The target, a DUF1273 domain-containing protein from Eubacteriales: MNQYACAITGHRPTRFCFGYNEEDPLCQKLKECLLEQFRILHDEKFVRTFFVGGALGVDMWAGEQLLTLRAQTGYEDIKIIVVVPFIGYDSKWPDQSKHRLKKLIQNANDSIVISHSADVSSYKKKELLYGRSCRVHHRCV

The starting antibody Fv: VH: EVQLVQSGGDLVQPGGSLRLSCAVSGFELSDLSMTWVRQAPGRGLEWVSLISSSGRANYADSVKGRFTISRDNSKNTLYLQMNSLRVEDTAVYYCAREFLRSIAGRTADYWGQGTLVTVSS VL: DIQMTQSPSALSASVGDRVTITCQASQDIKFYLNWYQQKPGKAPKLLIYDADSLQTGVPSRFSGGGSGTDFTFTISSLQPEDIATYYCHQRFRRPETFGQGTKVELK

Structure prediction before any mutation:
């Protein structure tokens, strides 16, 4: 199989000193770094398919930067696949965050729900998918 | 506190040159993308140029080859070098900080006060 | 280039009125649309991003909607401080483009 794919994973907002404050310059620097890393993966490593999780934090930010990159001339061939571990993953989120995930999924090429519940089976299925498709690169963290 | 303070506006003749400055405080210029937007008198807003945190520059077709966006990270100052100026370049020029918060990518959340460039013979 | 057309170009409304501005893109721009407010002599201020997301610190009377080619901006109850020119802005494709503006006047 001659296709190149990358899976992105990273920390929740609470693992960063800025938390949920995305206006913090460190958060903005992280987002800029993600965007540049995706450009490098596309241009130098010929990655065209990107798997992102649906969690708040790096997963969400990565998906959003990929949407930004795909809109640019020369990057229209980027495929974005949102991987959600289980149905209702966002059930406890504020409405604005649920809407954010919905927009990400609606603008992605595809979405995958691994399981209908958060159990050992869904974790194993997600791990297997990333292992087959993944050249993991998350050095911005 | 974030501030963008502009300078360098002037009256120049067609074919002339001018350099606009945008001194920033409250954040490191190298951490974010920056943009120039202009507004001709009595008219709407027009995007001019963007420089990314990595130093990549992009330009509107109307200014390509004549304008150069740059920055000096040690002075925390953004520049717009404007050459071969035309009457159509007469506008208030705004610098703005780009902010990555959205699916649409960048939004301009903090703006300079604007500086007038007049190109007239 | 993607052309952005706003309607109306100007309107007059009373305090408390519901104000609606439309913006039409010449091609599909998905959700890549922002709304800016500009008062005379001032720099623009971002109100709405991603078509319908409210910028931090912006009053909840402001809202946006739509996707694709047709977008709306609404002030649910006009206040005196909302007198300004409003611009839609697309960032889907370079060059980024703005609508021609809608001037909102009191009365």

The site is largely helical. One stretch presents Gln28, Lys29, Lys31, Glu32, Leu35, Glu36 and Arg39, another runs from Glu64 to Ala71, and a third carries His99 and Lys103. Loops contribute Glu23 and Glu76. Numbering is sequential along each chain, and residues without a heavy-chain or light-chain label belong to the target. Every structure and binding effect here is computed, not measured. Each round modifies the reference, the best design so far.

Round 1 puts alanine in place of heavy-chain Ile103, which rests against Leu67 and Lys103. The change is predicted to boost binding, and the variant becomes the reference. Alanine only grazes Glu64, Leu67 and Thr68, so isoleucine may be slightly too bulky for this part of CDR-H3.

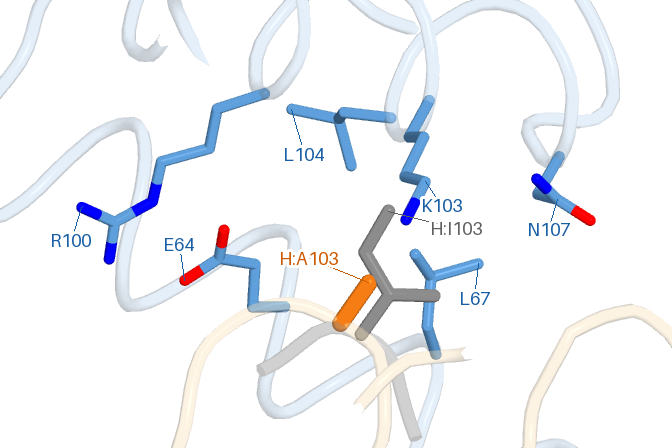
Alanine in place of heavy-chain Ile103 near Glu64, Leu67 and Lys103, with the old side chain gray, the new one orange and target residues blue. Only one of the repeated predictions is pictured each time, with dashes for its possible hydrogen bonds; some don't hold up in repeat predictions, and the text doesn't count them.

Round 2 tries alanine in place of light-chain Asp52, the salt-bridge partner of Lys103. Predicted affinity is far lower, and the reference stands. The model finds no reliable pose, suggesting that pairing this lysine with a carboxylate helps anchor the light chain.

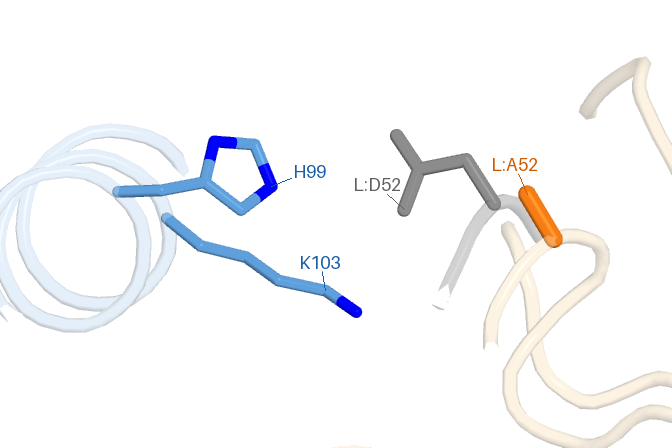
Alanine in place of light-chain Asp52, with His99 and Lys103.

Round 3 combines tyrosine in place of heavy-chain Leu32, leucine in place of heavy-chain Arg101, glycine in place of heavy-chain Ser102 and phenylalanine in place of light-chain Tyr32. The old residues, respectively, touch Gln28, pair with Glu23, brush Glu64 and Arg100, and meet Ala71 while hydrogen-bonding to the Leu67 backbone. This variant is predicted to bind better and takes over as the reference. The new tyrosine still meets Gln28, the phenylalanine lies against Leu67, and the leucine and glycine make only glancing contact. Heavy-chain Ala103 gains a backbone hydrogen bond to Thr68. A better-seated loop may outweigh the lost polar bonds, though no single substitution can be credited.

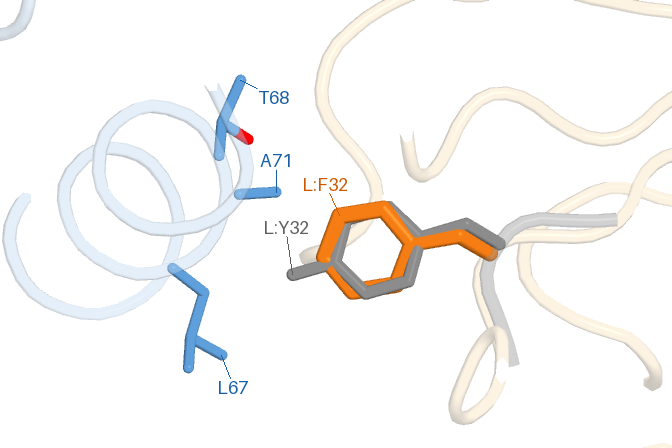
Phenylalanine in place of light-chain Tyr32, with Leu67, Thr68 and Ala71.

Round 4 introduces lysine in place of heavy-chain Ala103, now nestled against Glu64 and Leu67 and bonded to Thr68. By the model, the variant is much less likely to bind, and it is set aside. Its placement is uncertain, but a long, charged side chain probably fits poorly here, even with Glu64 nearby.

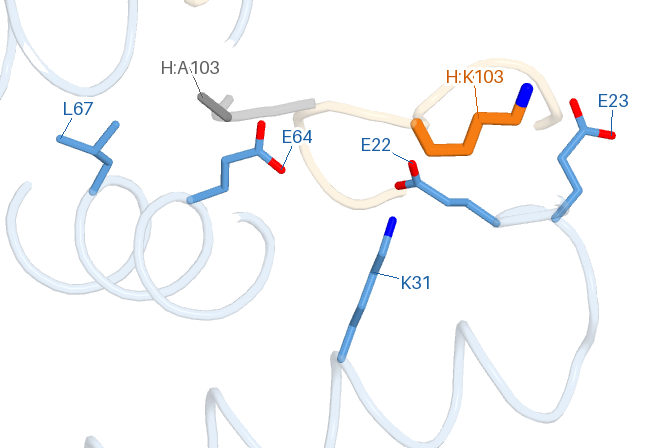
Lysine in place of heavy-chain Ala103, overlaid on the earlier design's pose, with Lys31, Glu64 and Leu67.

Round 5 tests threonine in place of heavy-chain Phe99, which contacts Glu23 and Gln28, and tyrosine in place of light-chain Arg93, which bonds to the Ala71 backbone and pairs with Glu76. The pair is predicted to diminish binding sharply and is dropped. No dependable complex emerges. Lost nonpolar surface, the lost charge or both could be responsible.

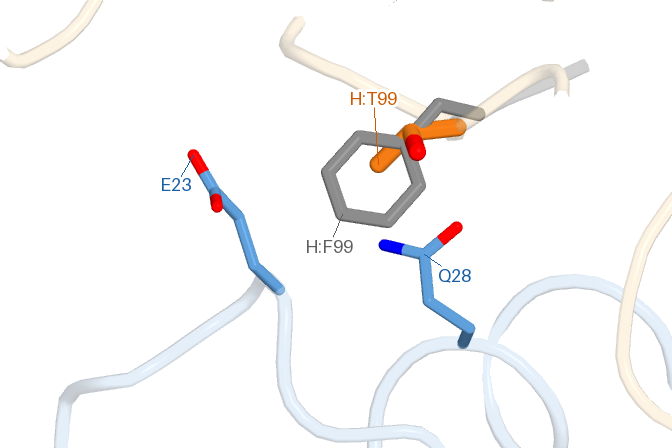
Threonine in place of heavy-chain Phe99, with Glu23 and Gln28.

Round 6 places leucine at heavy-chain Gly102, which just reaches Glu64. The variant is predicted to bind far worse, leaving the reference unchanged. The model cannot dock it convincingly. Serine is accommodated here in the starting design, so leucine's bulk is a plausible cause.

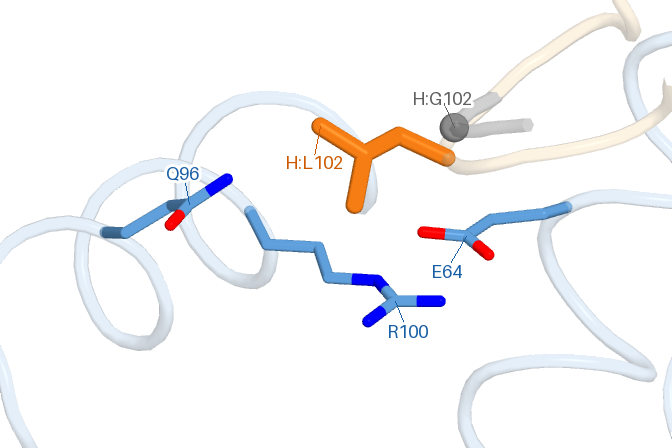
Leucine in place of heavy-chain Gly102, with Glu64, Gln96 and Arg100.

Round 7 brings isoleucine in place of heavy-chain Phe99, beside Glu23 and Gln28, and phenylalanine in place of heavy-chain Leu100, which lies on Lys31 and Glu32 and makes backbone hydrogen bonds to Gln28 and Lys31. Predicted affinity is higher, and both are carried forward. Isoleucine retains its predecessor's partners. The new phenylalanine keeps the leucine's contacts and spreads onto Gln28, Leu35 and Gln65. The ring probably fills the space between helices more completely, although its contribution is not isolated.

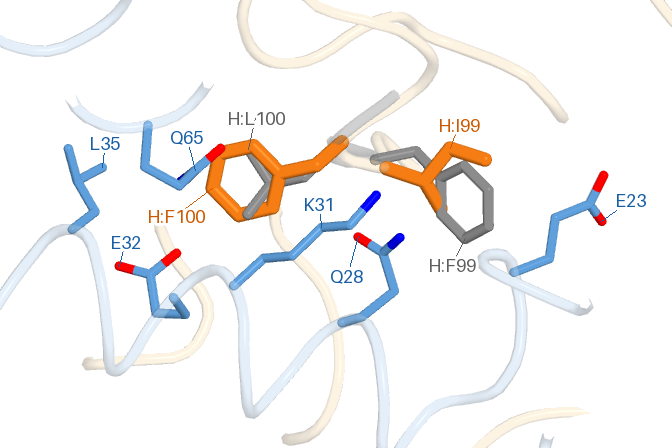
Phenylalanine in place of heavy-chain Leu100 and isoleucine in place of heavy-chain Phe99, with Glu23, Gln28, Lys31, Glu32, Leu35 and Gln65.

Round 8 combines glutamate in place of heavy-chain Ser33, serine in place of heavy-chain Ala103, phenylalanine in place of light-chain Tyr49 and tryptophan in place of light-chain Asp52. The first three originals skim Glu32, contact Glu64 and brush Gln96, respectively, while the aspartate engages His99 and Lys103. The model rates this design much less likely to bind, and it is discarded. It has no well-defined pose. Losing the aspartate might suffice, and an acid beside Glu32 could add repulsion.

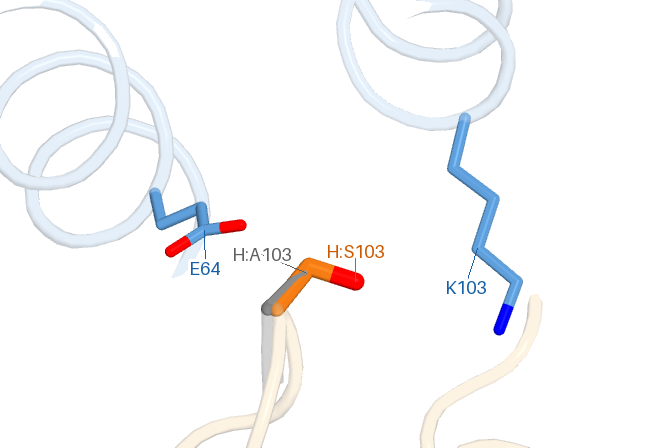
Serine in place of heavy-chain Ala103, with Glu64 and Lys103.

Round 9 substitutes glutamine for heavy-chain Tyr32, which touches Pro25 and Gln28 and hydrogen-bonds to the Glu23 backbone, and leucine for light-chain Asp52, the partner of His99 and Lys103. Predicted affinity is much lower, so neither is kept. The binding mode is unresolved. Leucine resembles aspartate in shape but lacks its charge, which may explain the loss regardless of the glutamine.

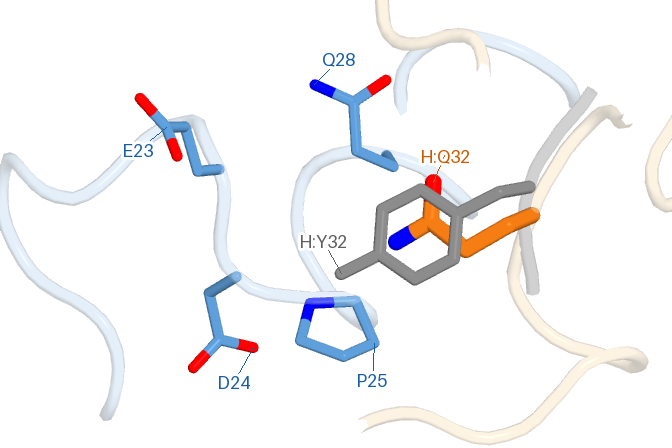
Glutamine in place of heavy-chain Tyr32, with Glu23, Pro25 and Gln28.

Round 10 has lysine in place of light-chain Arg93, which engages Glu76 and the Ala71 backbone. Predicted binding is about the same, and the reference stays. Lysine keeps the salt bridge without the backbone bond, so either cation seems adequate.

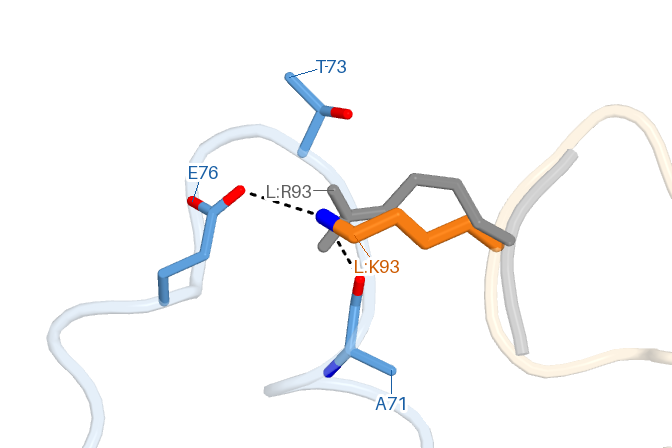
Lysine in place of light-chain Arg93, with Ala71, Thr73 and Glu76.

Round 11 repeats that substitution and adds lysine in place of heavy-chain Arg97, which has no consistent target contact. The model sees essentially no change in binding, and neither is adopted. The light-chain lysine now reaches both Ala71 and Glu76, while the heavy-chain lysine stays uninvolved. Preserving the charges appears sufficient.

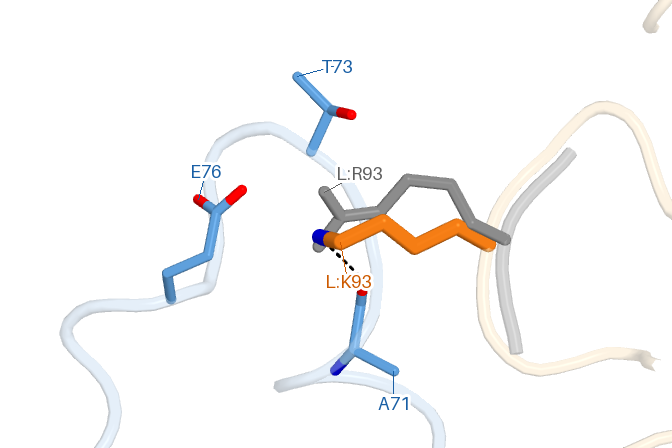
Lysine in place of light-chain Arg93, shown beside Ala71 and Glu76.

Round 12 puts arginine in place of heavy-chain Ser52, which lightly touches Glu32. It is predicted to diminish binding and is rejected. The arginine lands near Arg39, and heavy-chain Phe100 loses its packing against Gln28. Repulsion between like charges may be nudging the interface out of position.

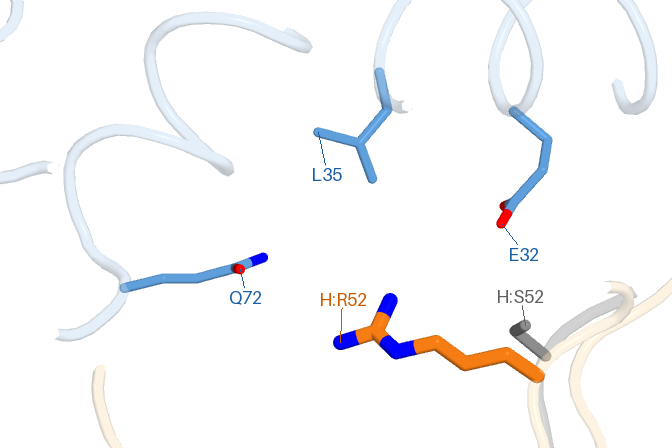
Arginine in place of heavy-chain Ser52, with Glu32, Leu35 and Gln72.

Round 13 revisits alanine in place of light-chain Asp52, which in this reference contacts His99 as well as Lys103. The variant is predicted to bind far worse and is not retained. Again no trustworthy pose appears, so the intervening gains apparently cannot compensate for the missing carboxylate.

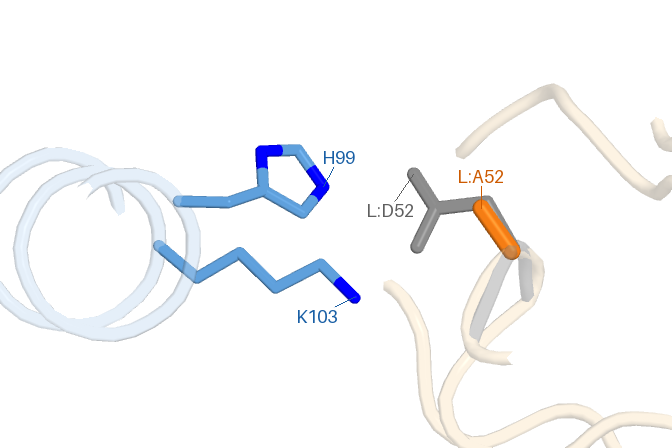
Alanine in place of light-chain Asp52, overlaid on the earlier design's pose, with His99 and Lys103.

Round 14 uses glutamate in place of heavy-chain Asp31, leucine in place of heavy-chain Phe100, lysine in place of heavy-chain Arg106 and serine in place of light-chain Asp52. The phenylalanine spans Gln28 to Gln65, and the other originals form salt bridges with Lys29, Glu32 and Lys103, respectively. Predicted affinity falls steeply, and the reference holds. Lysine preserves its bridge, but glutamate loses Lys29, leucine misses Leu35 and Gln65, and serine offers His99 and Lys103 only uncharged hydrogen bonds. Heavy-chain Arg56 also parts from Glu36. These losses probably accumulate.

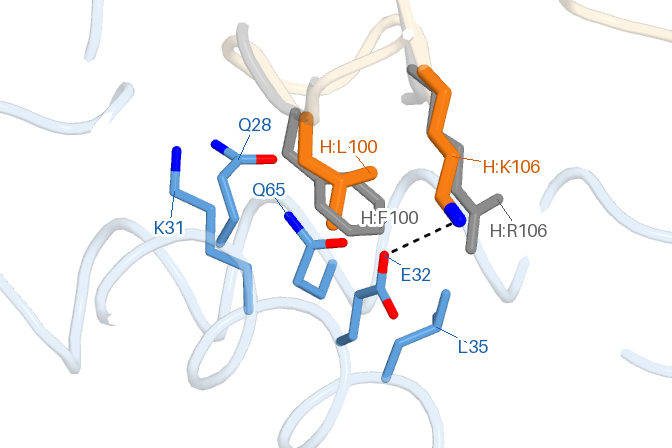
Leucine in place of heavy-chain Phe100 and lysine in place of heavy-chain Arg106, with Gln28, Lys31, Glu32, Leu35 and Gln65.

Round 15 installs phenylalanine in place of both heavy-chain Tyr32 and light-chain Asp50, which hydrogen-bond to the Glu23 backbone and to Lys103, respectively. By the model, binding is much less likely, and both are abandoned. With no credible pose, the cause remains open: one substitution removes a hydroxyl, the other an acid near Lys103.

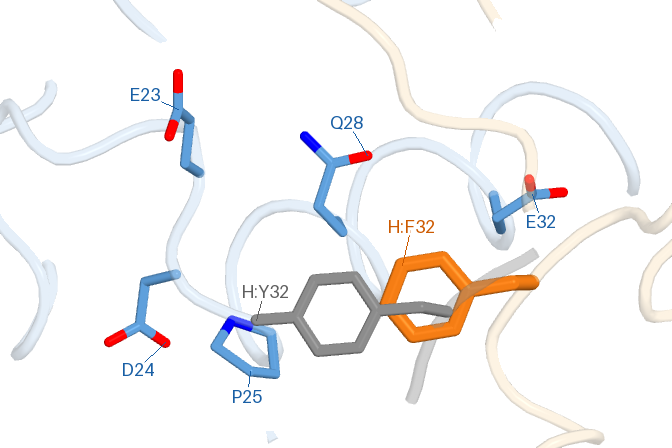
Phenylalanine in place of heavy-chain Tyr32, with Glu23, Pro25 and Gln28.

Round 16 tries valine in place of heavy-chain Ala103, which touches Glu64, and leucine in place of light-chain Phe32, which touches Ala71. Together they are predicted to boost binding, giving a new reference. Valine meets Lys103 and heavy-chain Ala104 settles against Leu67, while the leucine has no lasting target contact. Valine may strike a balance between alanine and isoleucine, or removing the ring may give the loop room.

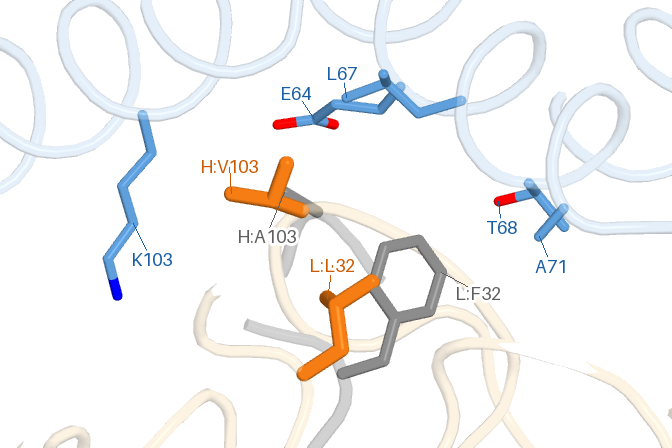
Valine in place of heavy-chain Ala103 and leucine in place of light-chain Phe32, with Glu64, Leu67, Ala71 and Lys103.

Round 17 makes heavy-chain substitutions only: isoleucine in place of Asp31, aspartate in place of Ser52, arginine in place of Phe100 and aspartate in place of Arg106. The originals, in order, pair with Lys29, graze Glu32, cover the patch around Leu35 and pair with Glu32. The result is predicted to bind far worse and is not kept. Salt bridges form from heavy-chain Asp52 to Arg39 and from heavy-chain Arg100 to Glu32, but the original bridges and the Leu35 contact vanish. New charge pairs apparently do not make up for those losses.

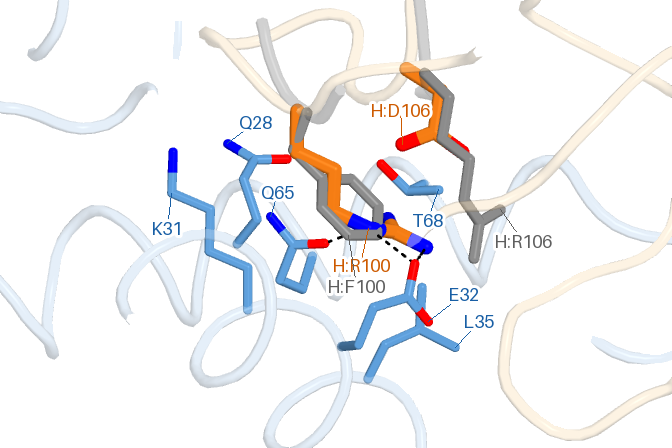
Arginine in place of heavy-chain Phe100 and aspartate in place of heavy-chain Arg106, with Glu32, Leu35, Gln65 and Thr68.

The best design overall comes from round 16: VH: EVQLVQSGGDLVQPGGSLRLSCAVSGFELSDYSMTWVRQAPGRGLEWVSLISSSGRANYADSVKGRFTISRDNSKNTLYLQMNSLRVEDTAVYYCAREIFLGVAGRTADYWGQGTLVTVSS VL: DIQMTQSPSALSASVGDRVTITCQASQDIKFLLNWYQQKPGKAPKLLIYDADSLQTGVPSRFSGGGSGTDFTFTISSLQPEDIATYYCHQRFRRPETFGQGTKVELK

It differs from the start by heavy-chain Tyr32, Ile99, Phe100, Leu101, Gly102 and Val103 and light-chain Leu32. It is predicted to bind far better, with moderate confidence in the modelled interface.

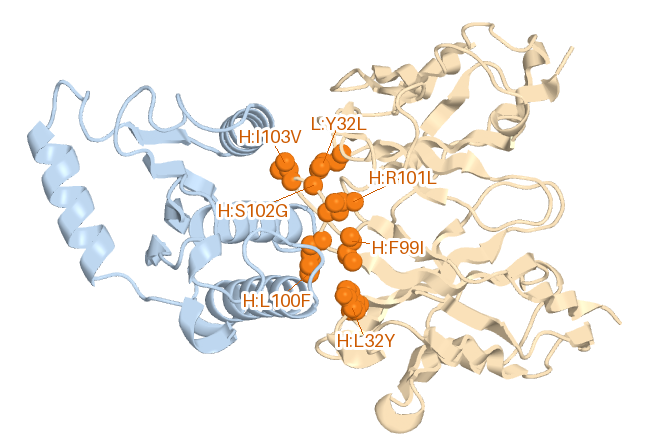
The final complex, with the target pale blue, the binder pale orange and side chains that differ from the start as orange spheres.

The predictions favor a largely nonpolar CDR-H3 surrounded by complementary charges. In the heavy chain, that means a hydrophobic residue at 99, an aromatic ring at 100 reaching Leu35 and Gln65, glycine at 102 and a compact nonpolar side chain at 103, with Tyr32 beside Pro25. The best-supported charge is light-chain Asp52 opposite Lys103. Heavy-chain Asp31, Arg56 and Arg106 pair with Lys29, Glu36 and Glu32, although none is tested alone, and light-chain position 93 accepts either arginine or lysine. The changes to avoid, by the model, are removing the acid at light-chain 52, adding bulk at heavy-chain 102, placing a long cation at heavy-chain 103 and bringing another positive charge toward Arg39 from heavy-chain 52.